Designing an antibody against an acyl carrier protein

The target is an acyl carrier protein from Alphaproteobacteria, a member of a family that holds growing acyl chains during biosynthesis. The binder is an antibody Fv with a heavy and a light chain.

Target sequence: MSADNVFQRLSQVISRELGCDISDIHRDTSADDIDGWDSLAHARLILKIEEVFDLRLPGDKLFELDNVGDLVVLVSDAQG

Starting design: VH: QVQLQQWGAGLLKPSETLSLTCGVYGEIDYNLLYSWVRQPPGKRLEWIGEIFNPESTEYHPSLKSRVTISLDMSKNQFSLNLTSVTAADTAVYFCARQANDPDLVFGPWGQGTLVTVSS VL: DIQMTQSPSFVSASVGDRVTITCRASQGINSMLAWYQQKPGKAPKLVIYAASNLQSGVPSRFSGSGSGTEFTLTISSLQPEDFATYYCQHYRGHISFGQGTKLEIK

Predicted structure:
Amino acid sequence: MSADNVFQRLSQVISRELGCDISDIHRDTSADDIDGWDSLAHARLILKIEEVFDLRLPGDKLFELDNVGDLVVLVSDAQG
Amino acid sequence: QVQLQQWGAGLLKPSETLSLTCGVYGEIDYNLLYSWVRQPPGKRLEWIGEIFNPESTEYHPSLKSRVTISLDMSKNQFSLNLTSVTAADTAVYFCARQANDPDLVFGPWGQGTLVTVSS
Amino acid sequence: DIQMTQSPSFVSASVGDRVTITCRASQGINSMLAWYQQKPGKAPKLVIYAASNLQSGVPSRFSGSGSGTEFTLTISSLQPEDFATYYCQHYRGHISFGQGTKLEIK
Repeated sequence: MSADNVFQRLSQVISRELGCDISDIHRDTSADDIDGWDSLAHARLILKIEEVFDLRLPGDKLFELDNVGDLVVLVSDAQG
Repeated sequence: QVQLQQWGAGLLKPSETLSLTCGVYGEIDYNLLYSWVRQPPGKRLEWIGEIFNPESTEYHPSLKSRVTISLDMSKNQFSLNLTSVTAADTAVYFCARQANDPDLVFGPWGQGTLVTVSS
Repeated sequence: DIQMTQSPSFVSASVGDRVTITCRASQGINSMLAWYQQKPGKAPKLVIYAASNLQSGVPSRFSGSGSGTEFTLTISSLQPEDFATYYCQHYRGHISFGQGTKLEIK
């Protein structure tokens, strides 16, 4: 998948898992910008992303993400 | 102006495989979700699963072991295969697109295909 | 998974009546709720998205409200073309639909 395709799929997953408006999700969106994106929700979201993309994300980088754009990079790198 | 039209066999025997195809006509967008939904006669709609850019699928957990959704980008078609059917799989099957704007909702839909599993 | 329960299951009403249909979610879904109208032999048609937003082309007599676990669809002055079955649908996590409310002519 291209980075744009990864971003789009991540936006769909985030919107459905957190119950937020997909139009509010941008590459610079952080967890603080979305109501209910606490540490428990973050862990559940990561598990869902791993399921939807059929991959594993490096655990040492999961808590260093500043925004959705960083997550796009992490997922794209894990695909390839 | 996107339109969905669907086709496939509507009469099956128990243990056979249901196979339906949905054609997407007009300007297709592979950044959207393409889904299958079914409705048993007189009952509620039931989401089966979705496909995004042939590399990503998600299925309802109760059907996951029997269902495959595939996308053929060269034909702008996506398909549903449901194995080992029983009478409980009798339903009208719809293909549908899920939008990203204004929200993740269904539309347009295919015309529906009644699938009957006889005894 | 989140279960959706609609009430009432049936409504018998006259043209011009105000009709309210409710939908309850077993868990919080924020505003991730849509309402669909379905006529016999047809695919569903979107009426309301995100709990309260009217879909383009839908008459303004339709309105939606609610958040969290309780939601309503209201038709302020029922028209002959509004007799149909109405379904709520959540889209938080796995998608599911309510059992439907059939709206019939009295």

The site is a largely helical surface running from Met1 to Ile22, joined by Lys48, Glu51, Val52 and Phe53. It mixes polar groups such as Asn5 and Gln12 with the positive charges of Arg9, Arg16 and Lys48 and the negative charges of Asp21 and Glu51. Binder residues are always labelled heavy or light and are numbered sequentially along each chain; unlabelled residues belong to the target.

All structures and binding effects here are model predictions, and experiments might show something different. Each mutant is made from, and compared with, the best design so far, called the template.

What happens on changing heavy asparagine 100 to methionine and light arginine 92 to glutamine?

Result: A large predicted loss, and the mutant cannot be placed reliably on the target. In the template, heavy Asn100 hydrogen-bonds to Gln12 and rests against Ile22, while light Arg92 bonds to the backbone of Glu17 and Leu18. Methionine lacks the amide, and glutamine is shorter than arginine and uncharged. Either substitution could be responsible.

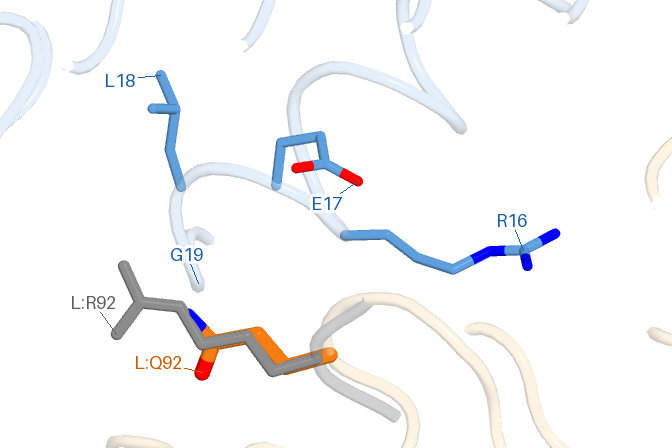
Light arginine 92 to glutamine beside target Arg16, Glu17, Leu18 and Gly19, with the old side chain gray, the new one orange and the target's residues blue. In every panel, a dashed line is a polar contact in that particular model; only those that persist from model to model count as bonds in the text.

What does changing heavy proline 54 to serine do?

Result: The mutant comes out ahead in the prediction and becomes the template. Neither residue touches the target consistently, and heavy Leu104 even loses its packing against Arg16 and Ile22, so the contacts do not explain the gain. Removing proline's backbone constraint may let this loop, CDR-H2, settle more comfortably.

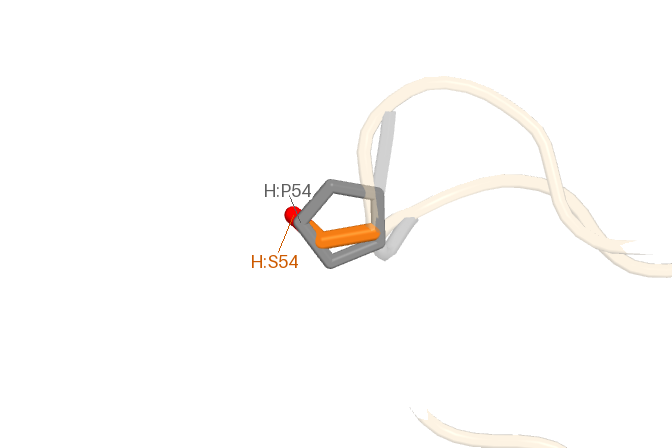
Heavy proline 54 to serine, with no target residue near enough to be drawn.

How does the design respond to changing heavy glutamate 58 to tyrosine?

Result: It falls behind in the prediction. The glutamate forms salt bridges with Arg16 and Lys48, though it also lies near the like charge of Glu51. Tyrosine lies against Arg16, Lys48 and Val52 and hydrogen-bonds to Glu17, but it cannot pair charges. Heavy Leu33 and heavy Phe52 also lose touch with Gln12, suggesting that the ring disturbs its neighbours.

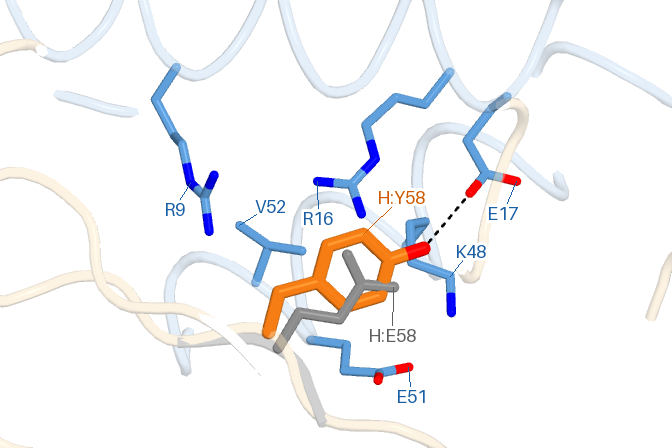
Heavy glutamate 58 to tyrosine among target Arg9, Arg16, Glu17, Lys48, Glu51 and Val52.

What about heavy threonine 57 to arginine, one position earlier?

Result: The prediction is essentially level, and the template stays. Old and new side chains alike only graze Arg9 and Val52. A position so little engaged can apparently accept a long, charged residue without much consequence.

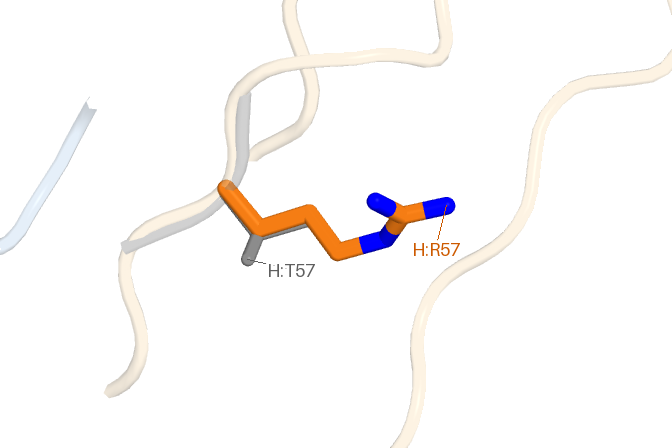
Heavy threonine 57 to arginine, with no target residue within drawing range.

What follows from changing heavy glutamate 55 to glycine?

Result: This mutant comes out far behind in the prediction. The glutamate lies against Met1 and hydrogen-bonds to its backbone, whereas glycine makes no lasting contact. Next door, heavy Ser56 stops packing against Arg9. Glycine allows many backbone conformations, so the cost may come from a looser loop as much as from the missing contacts.

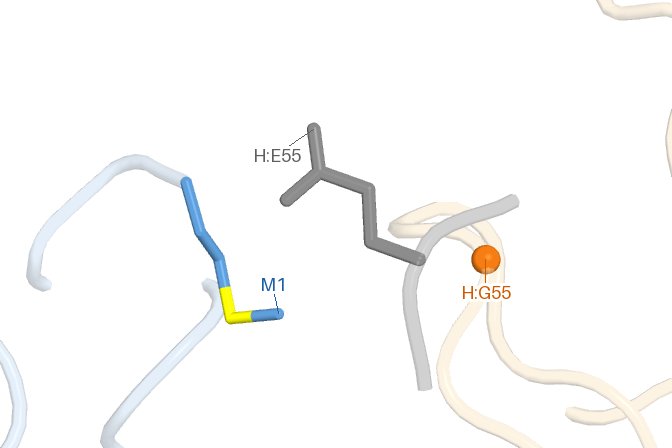
Heavy glutamate 55 to glycine beside target Met1.

Now take heavy leucine 33 to methionine together with heavy serine 56 to alanine. How does the pair fare?

Result: The predicted loss is large. Methionine keeps leucine's contact with Gln12, but alanine lacks the hydroxyl that lets serine hydrogen-bond to Arg9 and the backbone of Val52. Heavy Phe52 also loses its packing on Gln8 and Gln12. The missing hydroxyl is a plausible cause, although the methionine may share the blame.

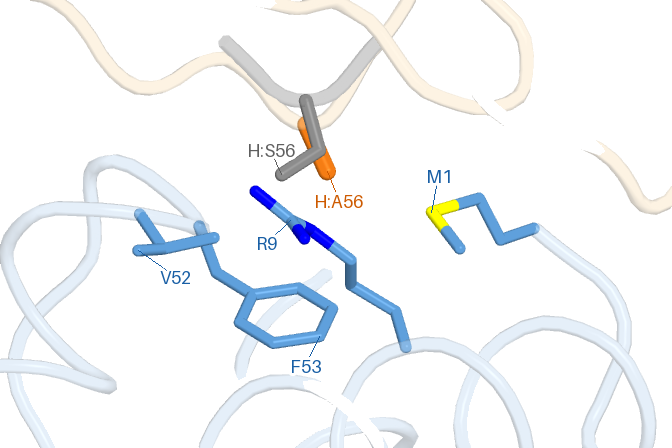
Heavy serine 56 to alanine near target Met1, Arg9, Val52 and Phe53.

What is the effect of heavy leucine 104 to methionine combined with light histidine 94 to arginine?

Result: There is no clear predicted gain or loss, so neither substitution is kept. Methionine retains the contact with Gln12 and also reaches Arg16. In the light chain, histidine's hydrogen bond to Lys48 gives way to a positive charge close to that lysine. Better packing and repulsion may cancel, or both effects may simply be small.

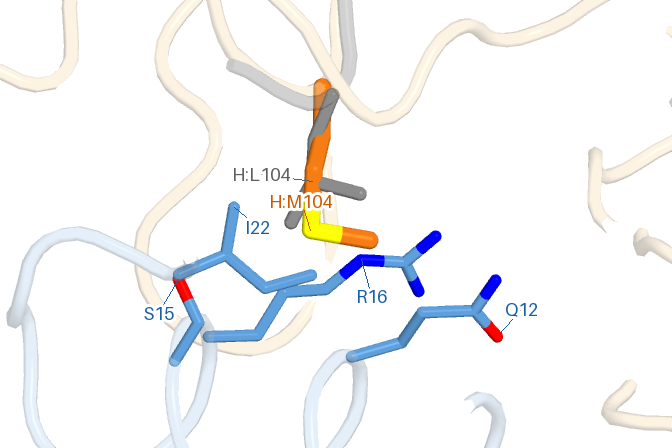
Heavy leucine 104 to methionine beside target Gln12, Ser15, Arg16 and Ile22.

What if the substitution is heavy glutamate 58 to tryptophan?

Result: The mutant lands far behind in the prediction. Like tyrosine, tryptophan trades the salt bridges for packing on Arg16 and Lys48 and a hydrogen bond to Glu17. This time the binder shifts on the target, and heavy Leu33 loses Gln12 while heavy Phe52 loses Gln8. The larger ring does more harm, which points to limited room as well as a preference for charge.

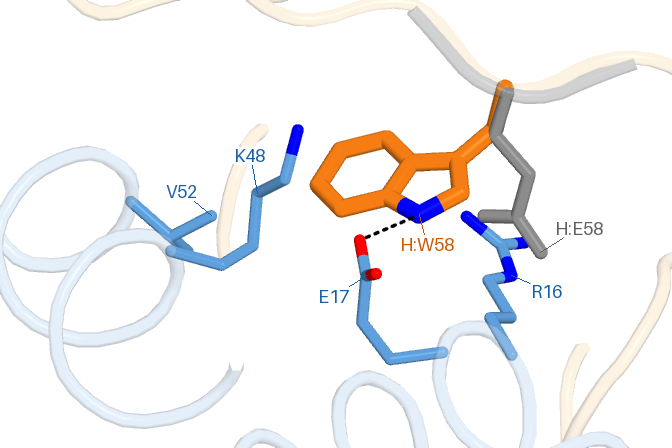
Heavy glutamate 58 to tryptophan near target Arg16, Glu17, Lys48 and Val52, with the old binder laid onto the new pose.

How does heavy glutamate 55 to glycine behave alongside heavy aspartate 103 to asparagine?

Result: A predicted loss, though milder than with the glycine alone. The contacts between heavy position 55 and Met1 vanish again. Heavy Asp103 sits near the like charge of Asp21, and asparagine removes that pairing while only brushing Cys20, Asp21 and Ile22. Relief of repulsion may recover some ground, but the asparagine is not tested alone and the template keeps its aspartate.

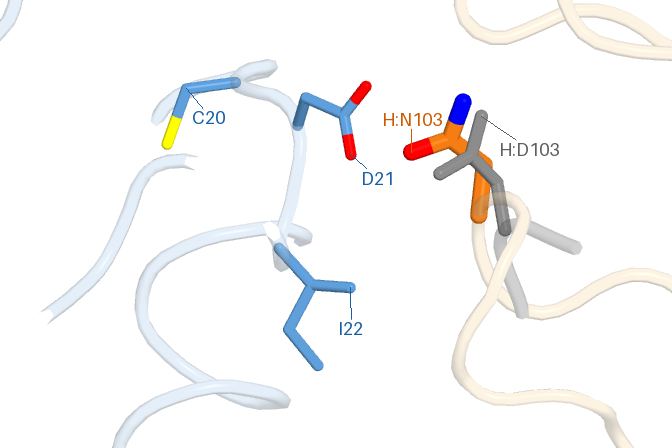
Heavy aspartate 103 to asparagine near target Cys20, Asp21 and Ile22.

What comes of heavy glutamate 50 to lysine with heavy serine 56 to proline?

Result: The prediction shows a large loss and yields no dependable complex. In the template, heavy Glu50 forms salt bridges with Arg9 and Arg16, so lysine would put a positive charge beside both. Proline removes the serine hydroxyl and constrains the loop backbone. Each is a credible cause, and this mutant cannot separate them.

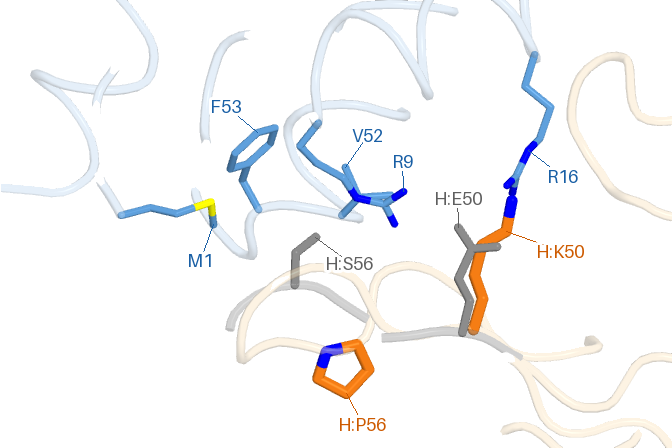
Heavy serine 56 to proline and heavy glutamate 50 to lysine, laid onto the earlier design's pose near target Met1, Arg9, Arg16, Val52 and Phe53.

What does heavy leucine 33 to serine do on its own?

Result: It puts the design far behind in the prediction. Leucine packs against Gln12, and serine hydrogen-bonds to it instead. A new hydrogen bond need not be a net benefit, because polar groups give up their bonds to water to form it. The small serine probably also leaves space unfilled.

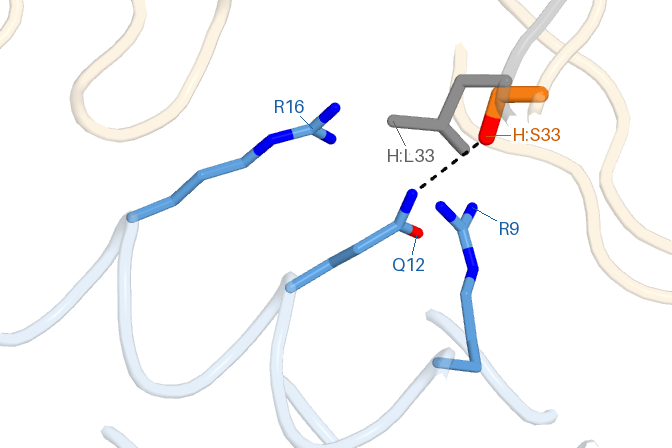
Heavy leucine 33 to serine near target Arg9, Gln12 and Arg16.

What happens when heavy serine 56 to glycine is paired with light isoleucine 95 to valine?

Result: The pair brings a large predicted loss. Glycine gives up the hydrogen bonds to Arg9 and the Val52 backbone, and valine loses isoleucine's already faint contact with Arg16. Every mutant lacking heavy Ser56 has fared badly, which suggests that the serine matters, though each carries a second substitution.

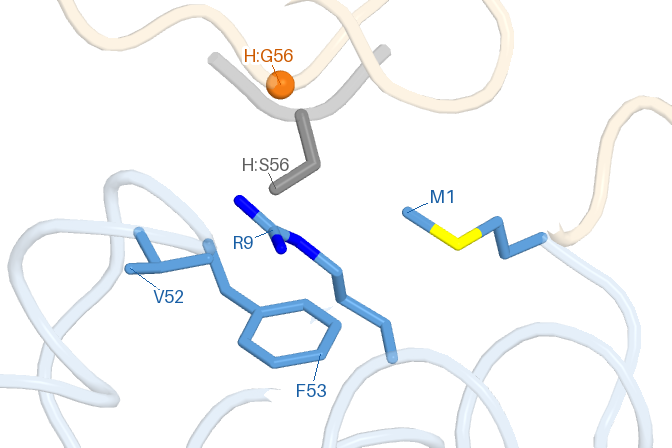
Heavy serine 56 to glycine near target Met1, Arg9, Val52 and Phe53.

How does the prediction treat heavy leucine 33 to aspartate?

Result: The mutant comes out far behind. Aspartate replaces leucine's packing with salt bridges to Arg9 and Arg16 and a hydrogen bond to Gln12. However, heavy Phe52 loses its packing on Gln12, and heavy Asn100 loses its bond to the same residue. Burying a charge near arginines that already pair with heavy Glu50 may cost more than it returns.

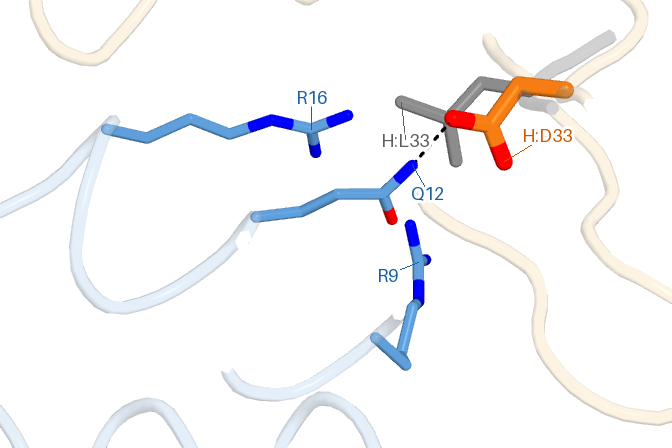
Heavy leucine 33 to aspartate near target Arg9, Gln12 and Arg16.

And heavy leucine 33 to tyrosine?

Result: Here too the predicted loss is large, with no trustworthy placement on the target. Where leucine fits against Gln12, a rigid ring may simply be too big. Taken with serine and aspartate, this suggests that the position needs both leucine's size and its nonpolar character.

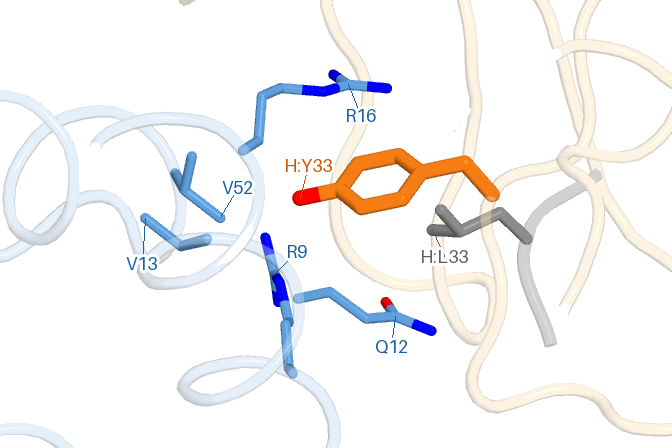
Heavy leucine 33 to tyrosine near target Arg9, Gln12, Val13, Arg16 and Val52.

What is the effect of changing heavy glutamate 58 to aspartate?

Result: A predicted gain, and this mutant becomes the template. The shorter acid gives up the salt bridge to Arg16 but keeps the one to Lys48, still touching Val52 and still near Glu51. Heavy Leu104 and light Met32 now pack against Arg16. Unlike the aromatic substitutions, aspartate keeps the charge and takes less space, which may let the surrounding residues fit better.

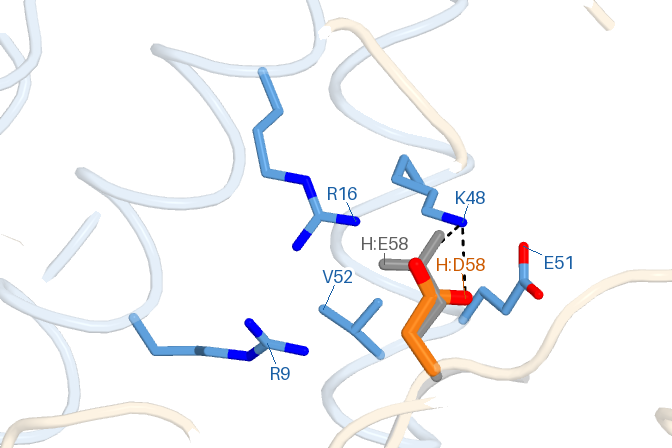
Heavy glutamate 58 to aspartate among target Arg9, Arg16, Lys48, Glu51 and Val52.

What happens with heavy asparagine 53 to tyrosine plus heavy glutamate 55 to serine?

Result: The mutant comes out ahead in the prediction, and both substitutions are kept. The asparagine only skims Met1 and Asn5, whereas tyrosine packs against both. The glutamate lies against Met1, while serine scarcely reaches it, and heavy Asn31 regains a backbone hydrogen bond with Gln12. The ring may take over the job of covering Met1, though neither substitution can be credited alone. Glutamate is evidently dispensable in this setting, so the earlier losses may owe something to glycine itself.

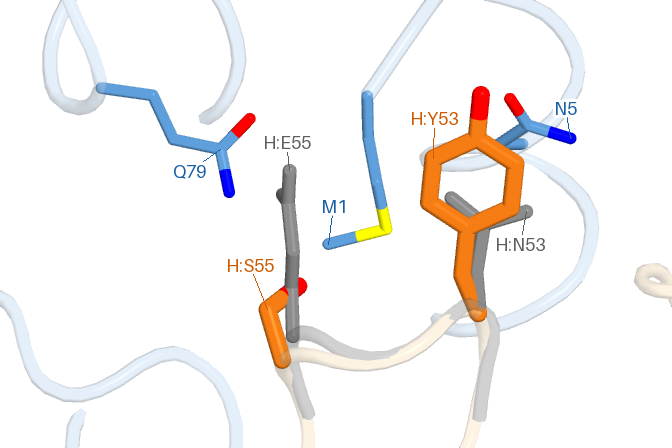
Heavy asparagine 53 to tyrosine and heavy glutamate 55 to serine near target Met1, Asn5 and Gln79.

This mutant is the best design overall, far ahead of the start in the prediction and with a confidently modelled interface. It carries four substitutions, all in CDR-H2: heavy asparagine 53 to tyrosine, proline 54 to serine, glutamate 55 to serine and glutamate 58 to aspartate.

Final design: VH: QVQLQQWGAGLLKPSETLSLTCGVYGEIDYNLLYSWVRQPPGKRLEWIGEIFYSSSTDYHPSLKSRVTISLDMSKNQFSLNLTSVTAADTAVYFCARQANDPDLVFGPWGQGTLVTVSS VL: DIQMTQSPSFVSASVGDRVTITCRASQGINSMLAWYQQKPGKAPKLVIYAASNLQSGVPSRFSGSGSGTEFTLTISSLQPEDFATYYCQHYRGHISFGQGTKLEIK

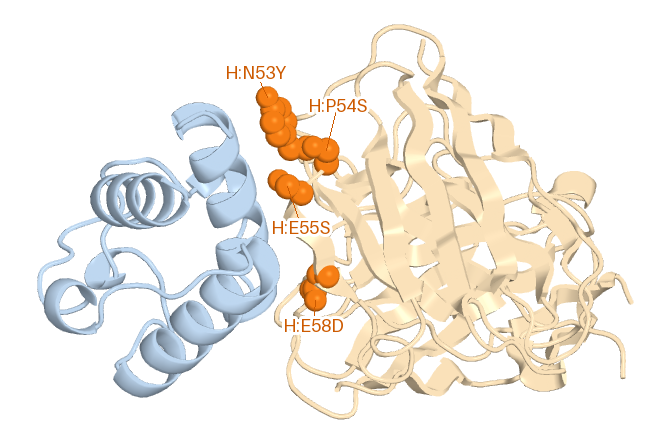
The whole final complex, with the target pale blue, the binder pale orange and the side chains that differ from the start shown as orange spheres.

So what does this target want from a binder? The predictions favor acids facing its basic residues: heavy Glu50 against Arg9 and Arg16, and the compact heavy Asp58 against Lys48. They favor nonpolar packing along the first helix, with heavy Leu33 on Gln12, heavy Leu104 on Gln12 and Arg16, heavy Phe52 spanning Met1 to Gln12, and heavy Tyr53 on Met1 and Asn5.

The favored design also keeps the hydrogen bonds of heavy Ser56 to Arg9 and the Val52 backbone, heavy Asn100 to Gln12, and light Arg92 to the Leu18 backbone. The evidence for these residues, as for heavy Glu50, comes only from paired substitutions. Serine is preferred to proline at heavy position 54, probably for the loop's shape.

The predictions argue against aromatic rings at heavy position 58, a small polar, charged or aromatic residue at heavy position 33, glycine at heavy position 55, and probably a positive charge at heavy position 50. At this site, a side chain that fits the available space tends to do better than one that merely adds hydrogen bonds or salt bridges.